The target is a PD-(D/E)XK endonuclease-like domain-containing protein from Bacillaceae.

Target sequence: MKSRYPLVSLKTMANYHLESFMKCPYTYYYQHVLLLNPLDVKWRQVIQSIINQVVQNFYQLPLDAQNKLNILKLIHRYWKNVSPQLFESKVHYYMVLTKTTDHLLQFLSAKKKQKPPLWVNTNIEELEAHLSLTIELEERATHSFTIKKFLLEADEEIIQLYNDLTIVFSNKAFGKLPERIEINTLLEGEKYTFSPTVNNAAEGNVDVKNMKDLLQHPNDYTKISSLRECRKYLFCINAKAAQIA

Starting minibinder sequence: MSEPSEEELREMLEKSDGSAFEIVWEYFIEKIETSDDPEKLIDIFVDFLRQFVRNPGNPDEILKRFIEALE

Predicted complex (target, then binder):
């Protein structure tokens, strides 16, 4: 359907601006204020968009059609338009494809539920954030549910970001917290499970407000100085140097 | 059925510039759809993927071995 730019459409676009900010405020500054782009982001955005589309279309299938064959057919449908030239090498392209395929098969075919999961595309307008989430109702507990997010990859900061966004969404949409948040990473094949508390929700609301204020006032980034937030400082320097090309 | 023979698949894979994986994928899906035991073929395909991750040397050689395993 799409050139690479349509593949990052609003419904399937990764939250690159927020992820850049969480990894390094200087990366966000160079990319969004100075309009400089790092060279290695494009393939990650394309693959995250494919992950979102595969998961969305899989859960839109009738429950008895939610099987491994259809997972494979969906992956092929979206991946055939991906150019190997986006990757560091032909081997890198195949490694990403095979890891993503293996882990999607594991995550989507494990522990079948009795009720169909709900796919939700939503926004957190304060952050211009786009969330593609899966909501699973618990069979035996009325109004108890799990929210799942599928990411290409994540470190501690990215996991924290999506946990906060998911909590904020859940409170706005349902007036309550999910029993569990699951963040599934497709390159690593790891499942990160969290049971949010009222304290986590309060922290999440504060974090979202702080991110909103900083995104709207980019000159204030120098006021957020922590080793964790700036550990990717060398990446920001390299990204600035690459803009000359 | 309009699928290529095993030898044609091997020749296509050897001459392919990165599309060989897609050709094998389409061939595999068609085999699964017509199989009496689709779960077995899916397990074979998953094993192929895991072998590639463990030994990402020559992808074309690994793909040839996968096609031979479908027999």

All structures and binding effects here come from computation, and none has been measured.

Can the binder mutant G18W be expected to out-bind the starting design?

Result: No, it is predicted to fall short. G18 sits in a binder loop with no lasting contact to the target, and with tryptophan there the complex cannot be modelled reliably. The large ring may be hard to accommodate, but no contacts confirm this. The starting design remains the template, the best design so far, from which each new mutant is made.

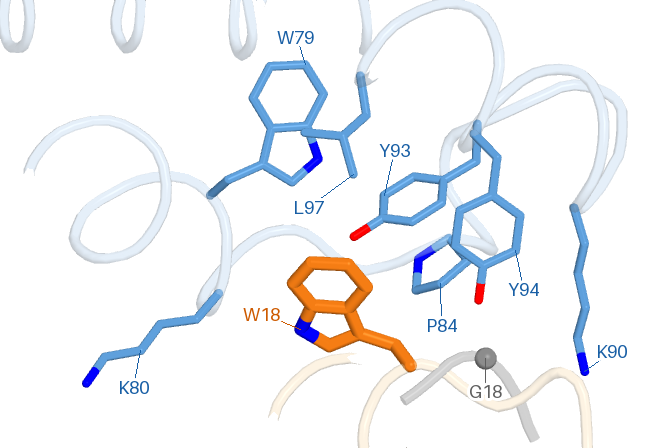
G18W near target W79, K90, Y93 and Y94, with the old side chain in gray, the new one in orange and target residues in blue. Here and below, any dashes link polar atoms that lie close in one sampled model; some don't hold up in repeat predictions, and the text doesn't count them.

Gain, loss or no change in predicted binding from P59I?

Result: No change to speak of. Proline in binder helix 4 rests against target Y94, and isoleucine does the same. Either nonpolar side chain seems adequate beside this ring, and the template keeps P59.

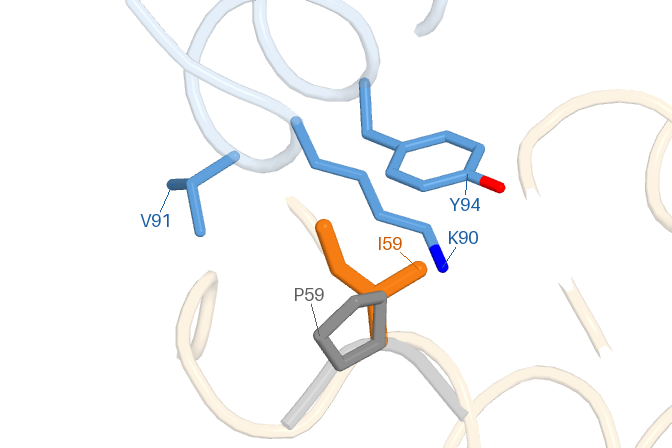
P59I with target K90, V91 and Y94.

Could V53Q give the binder a tighter hold on the target?

Result: Yes, a tighter hold is predicted. Valine in binder helix 3 lies against target T98 and K99. Glutamine keeps those contacts and adds a hydrogen bond to target D102, while binder F28 now meets target L72 and binder L49 reaches D102. The longer side chain and its amide probably suit this polar patch better than a short hydrocarbon does. V53Q is carried forward in the template.

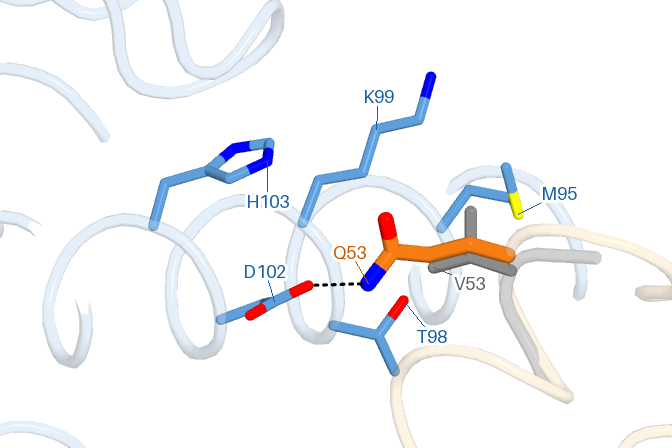
V53Q with target T98, K99 and D102.

Briefly, what does R50T do to predicted binding?

Result: It impairs it. Arginine in binder helix 3 lies along target D102 and forms a salt bridge with it. Threonine, short and uncharged, makes no consistent contact. Some packing also comes and goes elsewhere, but the lost charge pair is the likeliest cause.

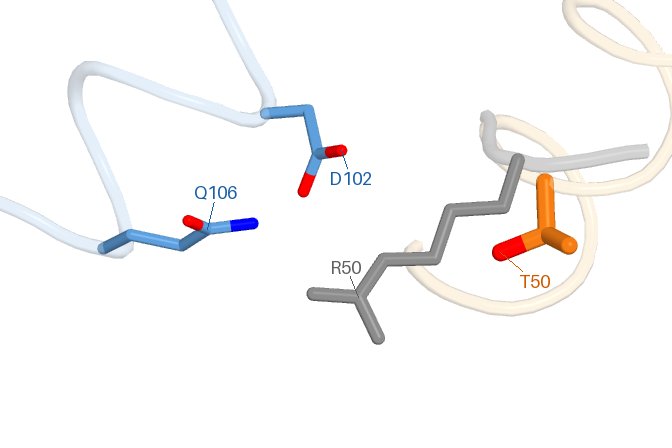
R50T with target D102 and Q106.

In choosing which design to keep, should we expect Q53H to bind worse than the template, better or about the same?

Result: Worse, by prediction. Like glutamine, histidine touches target T98 and K99 and hydrogen-bonds to D102. The losses lie elsewhere, as binder F28, F52 and P56 part from target L72, M95 and V91, respectively. The hydrogen bond alone is apparently not enough, and flexible glutamine may make it with less disturbance than a rigid ring.

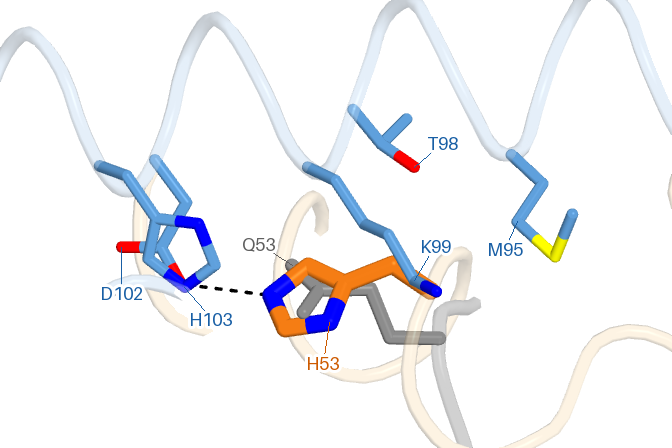
Q53H with target M95, T98, K99 and D102.

Can the R50K mutant out-bind the template?

Result: No, its computed binding falls short. Lysine preserves the salt bridge to target D102 but not arginine's packing against it, and binder Q53 slips off target T98. Taken with R50T, this suggests that the position benefits from arginine's broad, flat guanidinium group as well as its positive charge.

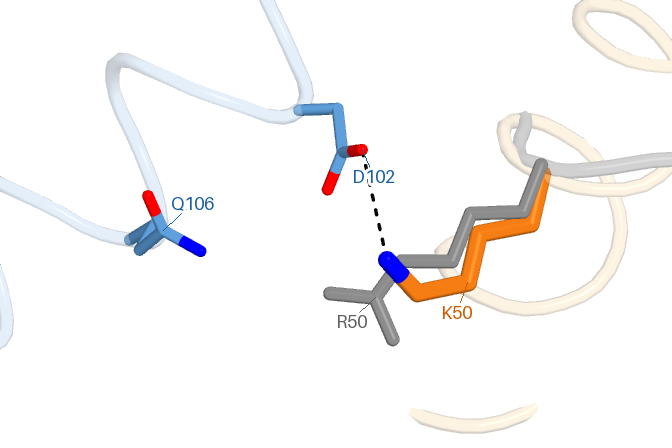
R50K with target D102 and Q106.

Does W25A bring a gain, a loss or no change?

Result: A loss in predicted binding. From binder helix 2, tryptophan spreads across target L72, I75, H76, L97 and T101 and hydrogen-bonds to the backbone of L72. Alanine only grazes H76, and binder F28 loses touch with target L72. A methyl group presumably leaves this largely nonpolar surface uncovered.

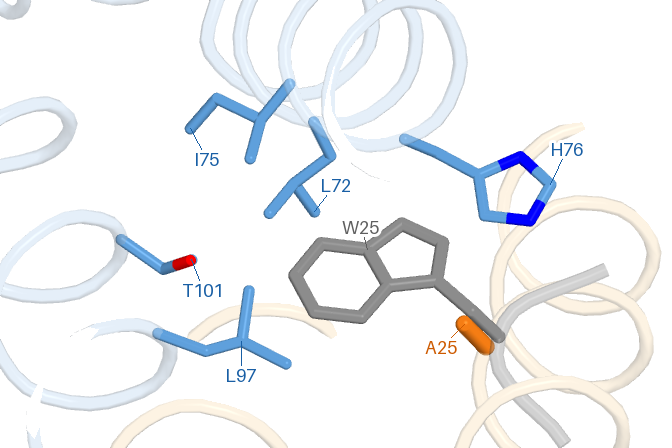
W25A with target L72, I75, H76, L97 and T101.

Could L49P tighten the binder's grip?

Result: No, the predicted grip is far looser. Leucine in binder helix 3 fits against target T98, T101 and D102, whereas the proline mutant yields no trustworthy bound arrangement. Proline lacks the backbone NH that a helix uses for hydrogen bonding, so it probably distorts helix 3 besides removing leucine's contacts.

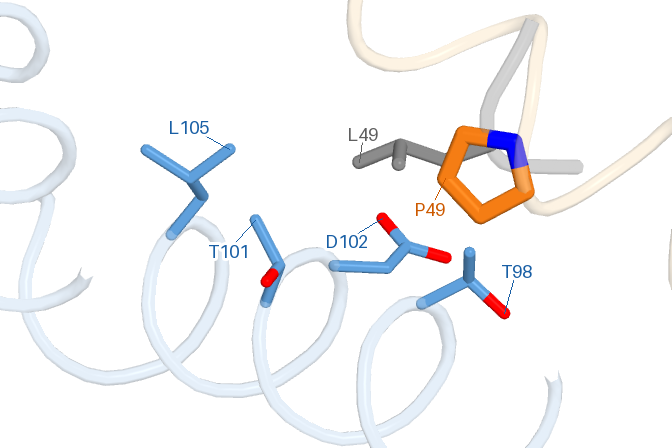
L49P with target T98, T101, D102 and L105.

In short, how does E26Q affect binding?

Result: No clear effect is predicted. Glutamate in binder helix 2 leans on target H76, and glutamine keeps that contact while adding a hydrogen bond to it. Such a bond may gain little if it merely replaces one with water. The template retains E26.

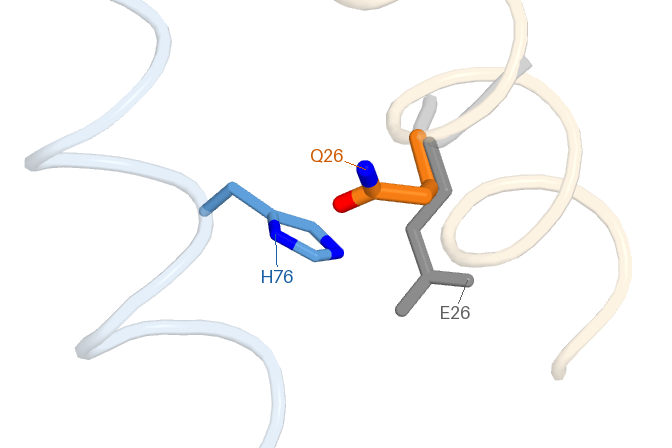
E26Q with target H76.

Before we keep or discard F45N, should it bind worse than the template, better or about the same?

Result: It is predicted to bind far worse. Phenylalanine in binder helix 3 presses against target L72, which asparagine scarcely reaches, and binder Q53 loses its contact with target T98. The penalty is large for so modest a footprint, suggesting that the ring also supports the binder's own hydrophobic core, a job ill suited to a small polar amide.

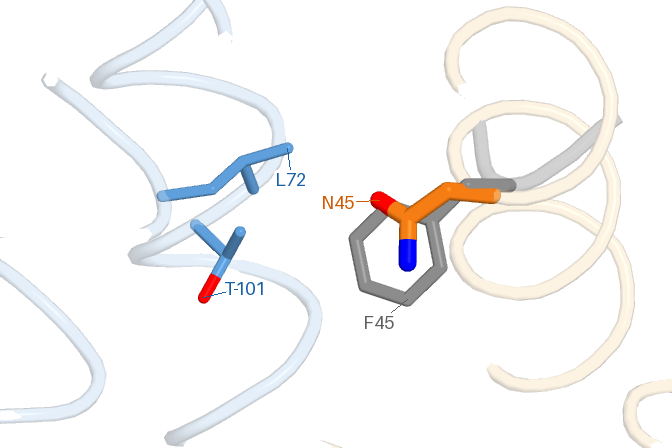
F45N with target L72 and T101.

Can D17Q make a binder that outdoes the template?

Result: No, the two tie in predicted binding. Neither aspartate nor glutamine at this binder loop position holds a contact with the target in these structures, which probably explains why removing the charge matters little. D17 stays.

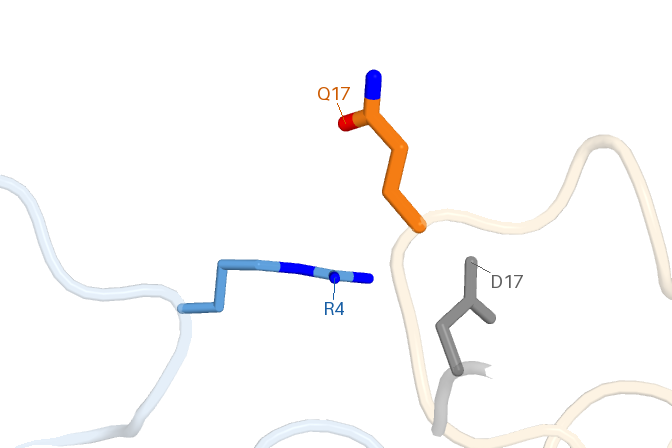
D17Q with target R4, the old binder laid onto the new pose.

Gain, loss or no change from L49T?

Result: A predicted loss. Threonine still touches target T98 but gives up leucine's contacts with T101 and D102. Binder Q53 also loses its packing on T98 and its hydrogen bond to D102, and new contacts from binder F45 to target T101 and L105 do not make up the difference. Threonine is probably too short and polar to fill leucine's place.

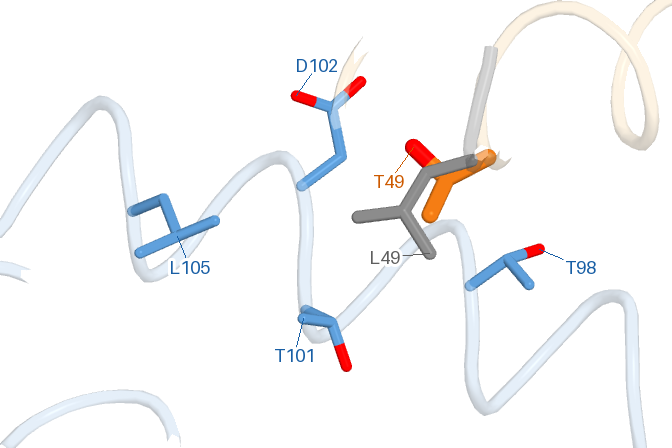
L49T with target T98, T101, D102 and L105.

Could E39L give the binder a firmer hold?

Result: No, the modelled hold is looser. Glutamate in binder helix 3 only brushes target K68, and leucine has no persistent contact at all. Farther along the helix, binder R50 and Q53 lose their packing against target D102 and T98, respectively. The local contacts do not explain this well, though glutamate may offer a loose electrostatic attraction to the lysine.

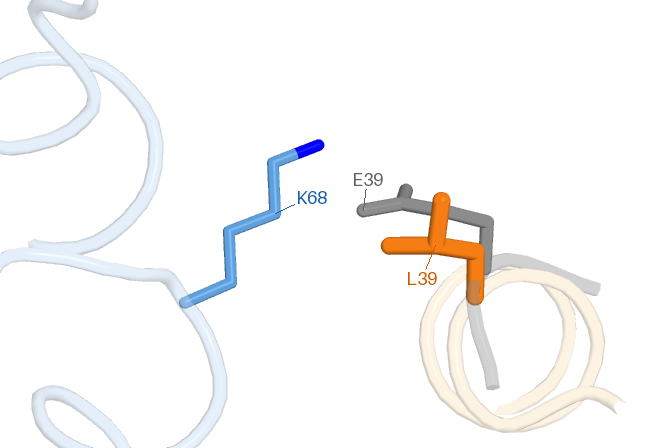
E39L with target K68.

Briefly, what does I29W do to predicted binding?

Result: It improves it greatly. In the template, isoleucine in binder helix 2 touches only target K73, whereas tryptophan spans L72, K73 and H76. The broad ring probably suits this stretch of helix because it can cover leucine, the hydrocarbon stem of lysine and a histidine ring together.

The binder also settles into a different position. Its E22 leaves target K80 to pack against and hydrogen-bond with target Y94, and its I42 gains a contact with target L69. Binder W25 gives up target I75 and the hydrogen bond to the L72 backbone, so the benefit may reflect the whole rearrangement. The template now carries I29W/V53Q.

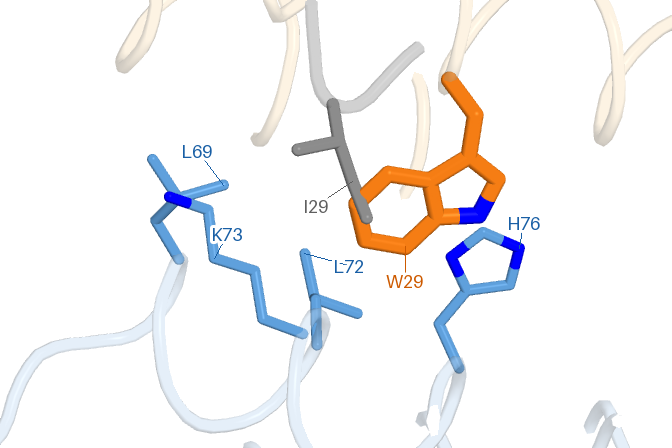
I29W with target L69, L72, K73 and H76.

As we weigh which design to keep, should W25M bind worse than this template, better or about the same?

Result: Far worse, according to the prediction. Binder W25 now lies against target H76 and L97, and methionine holds on to neither. Binder E22 loses target Y94 and binder I32 loses target L69, although binder W29 gains a hydrogen bond to H76. Since alanine also fares poorly, the position seems to need tryptophan's large, rigid surface, beyond simply being nonpolar.

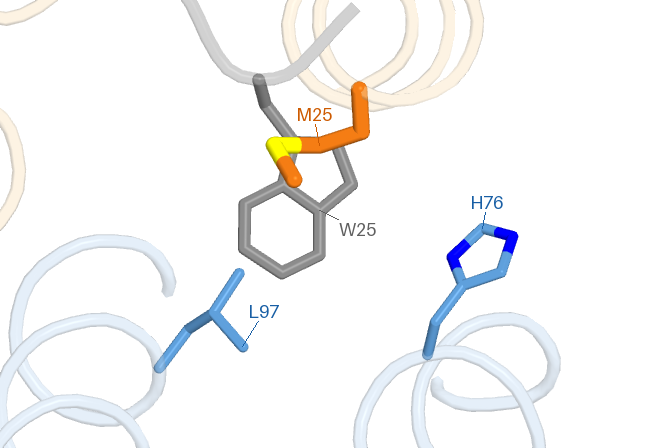
W25M with target H76 and L97.

Can the L49I mutant out-bind the template?

Result: No, it is expected to fall short. Both isomers contact target T98 and T101, so the contacts leave the loss unexplained. Isoleucine, like threonine, branches next to the backbone, which may suit the helix or the local fit less well than leucine's shape does.

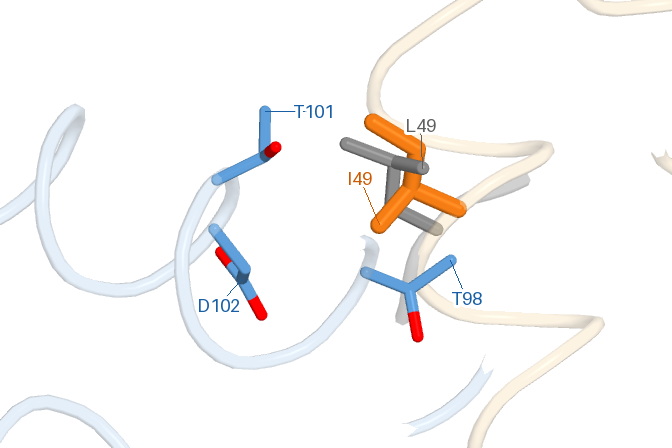
L49I with target T98, T101 and D102.

Is G18P a gain, a loss or no change?

Result: Essentially no change in computed binding. The loop glycine just skims target V91 and Y94 in this template, and proline makes no regular contact, so there seems little to lose. The loop tolerates this compact residue, in contrast to tryptophan in the starting design. The template keeps G18.

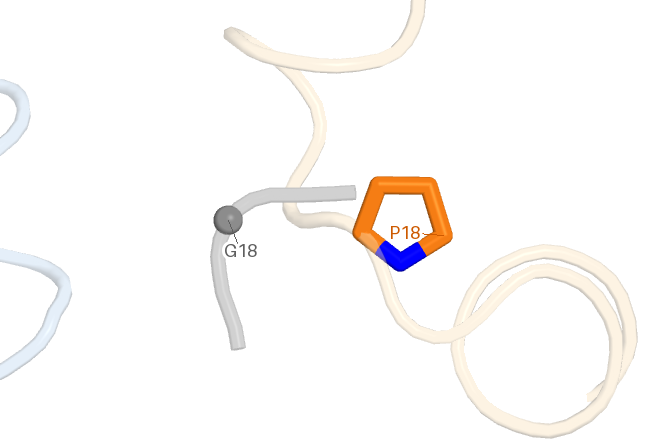
G18P with the old binder laid onto the new pose and no target residue near enough to draw.

Could F52M give the binder a tighter hold on the target?

Result: No, a much looser hold is predicted. Phenylalanine in binder helix 3 nestles against target Y94, M95 and T98. Methionine loses M95, and the binder shifts, separating its E22 from target Y94 and its W25 from target L97. New contacts from binder W29 to target L69 and binder L49 to target D102 do not compensate. The stiff aromatic ring probably helps seat the binder in a way that a flexible chain cannot.

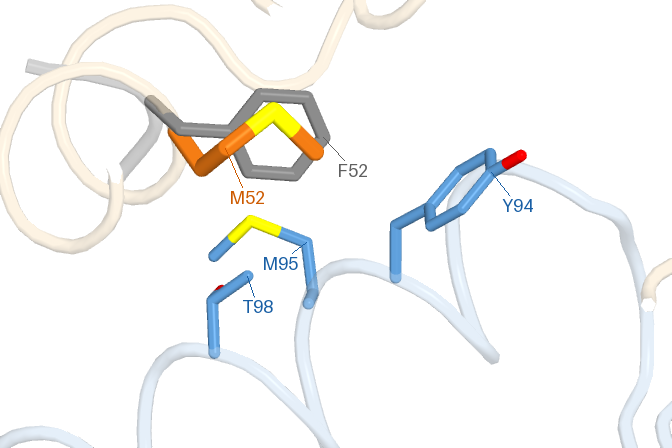
F52M with target Y94, M95 and T98.

The best design overall is I29W/V53Q, which has a confidently modelled interface and is predicted to bind far better than the starting design.

Final sequence: MSEPSEEELREMLEKSDGSAFEIVWEYFWEKIETSDDPEKLIDIFVDFLRQFQRNPGNPDEILKRFIEALE

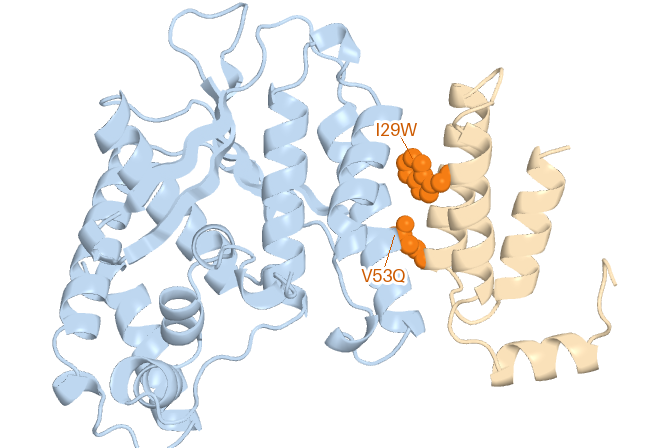
The whole final complex, with the target in pale blue, the binder in pale orange and the I29W/V53Q side chains as orange spheres.

The predictions favor a binder that covers this target's helical surface with large nonpolar side chains from helices 2 and 3. On binder helix 2, that means tryptophan at 29 against target L72, K73 and H76, and tryptophan at 25 against target H76 and L97. On binder helix 3, it means phenylalanine at 45 against target L72, leucine at 49 against target T98 and T101, and phenylalanine at 52 against target Y94, M95 and T98. Beside this packing, target D102 is best served by a salt bridge from binder R50 and a hydrogen bond from binder Q53. Binder F21, E22, F28, I32, I42 and P56 also contact the target, though their preferences are untested.

The predictions disfavor shrinking the binder's aromatic residues at 25, 45 and 52, putting proline or threonine at 49, placing tryptophan at 18 or trading E39 for leucine. Even substitutes that keep the main interaction, such as isoleucine at 49, lysine at 50 and histidine at 53, weaken computed binding, so shape appears to matter alongside chemistry. D17Q, G18P, E26Q and P59I make little difference in the templates where they are tried, although binder D17 forms a salt bridge with target K90 in the final model and may be less free to change there.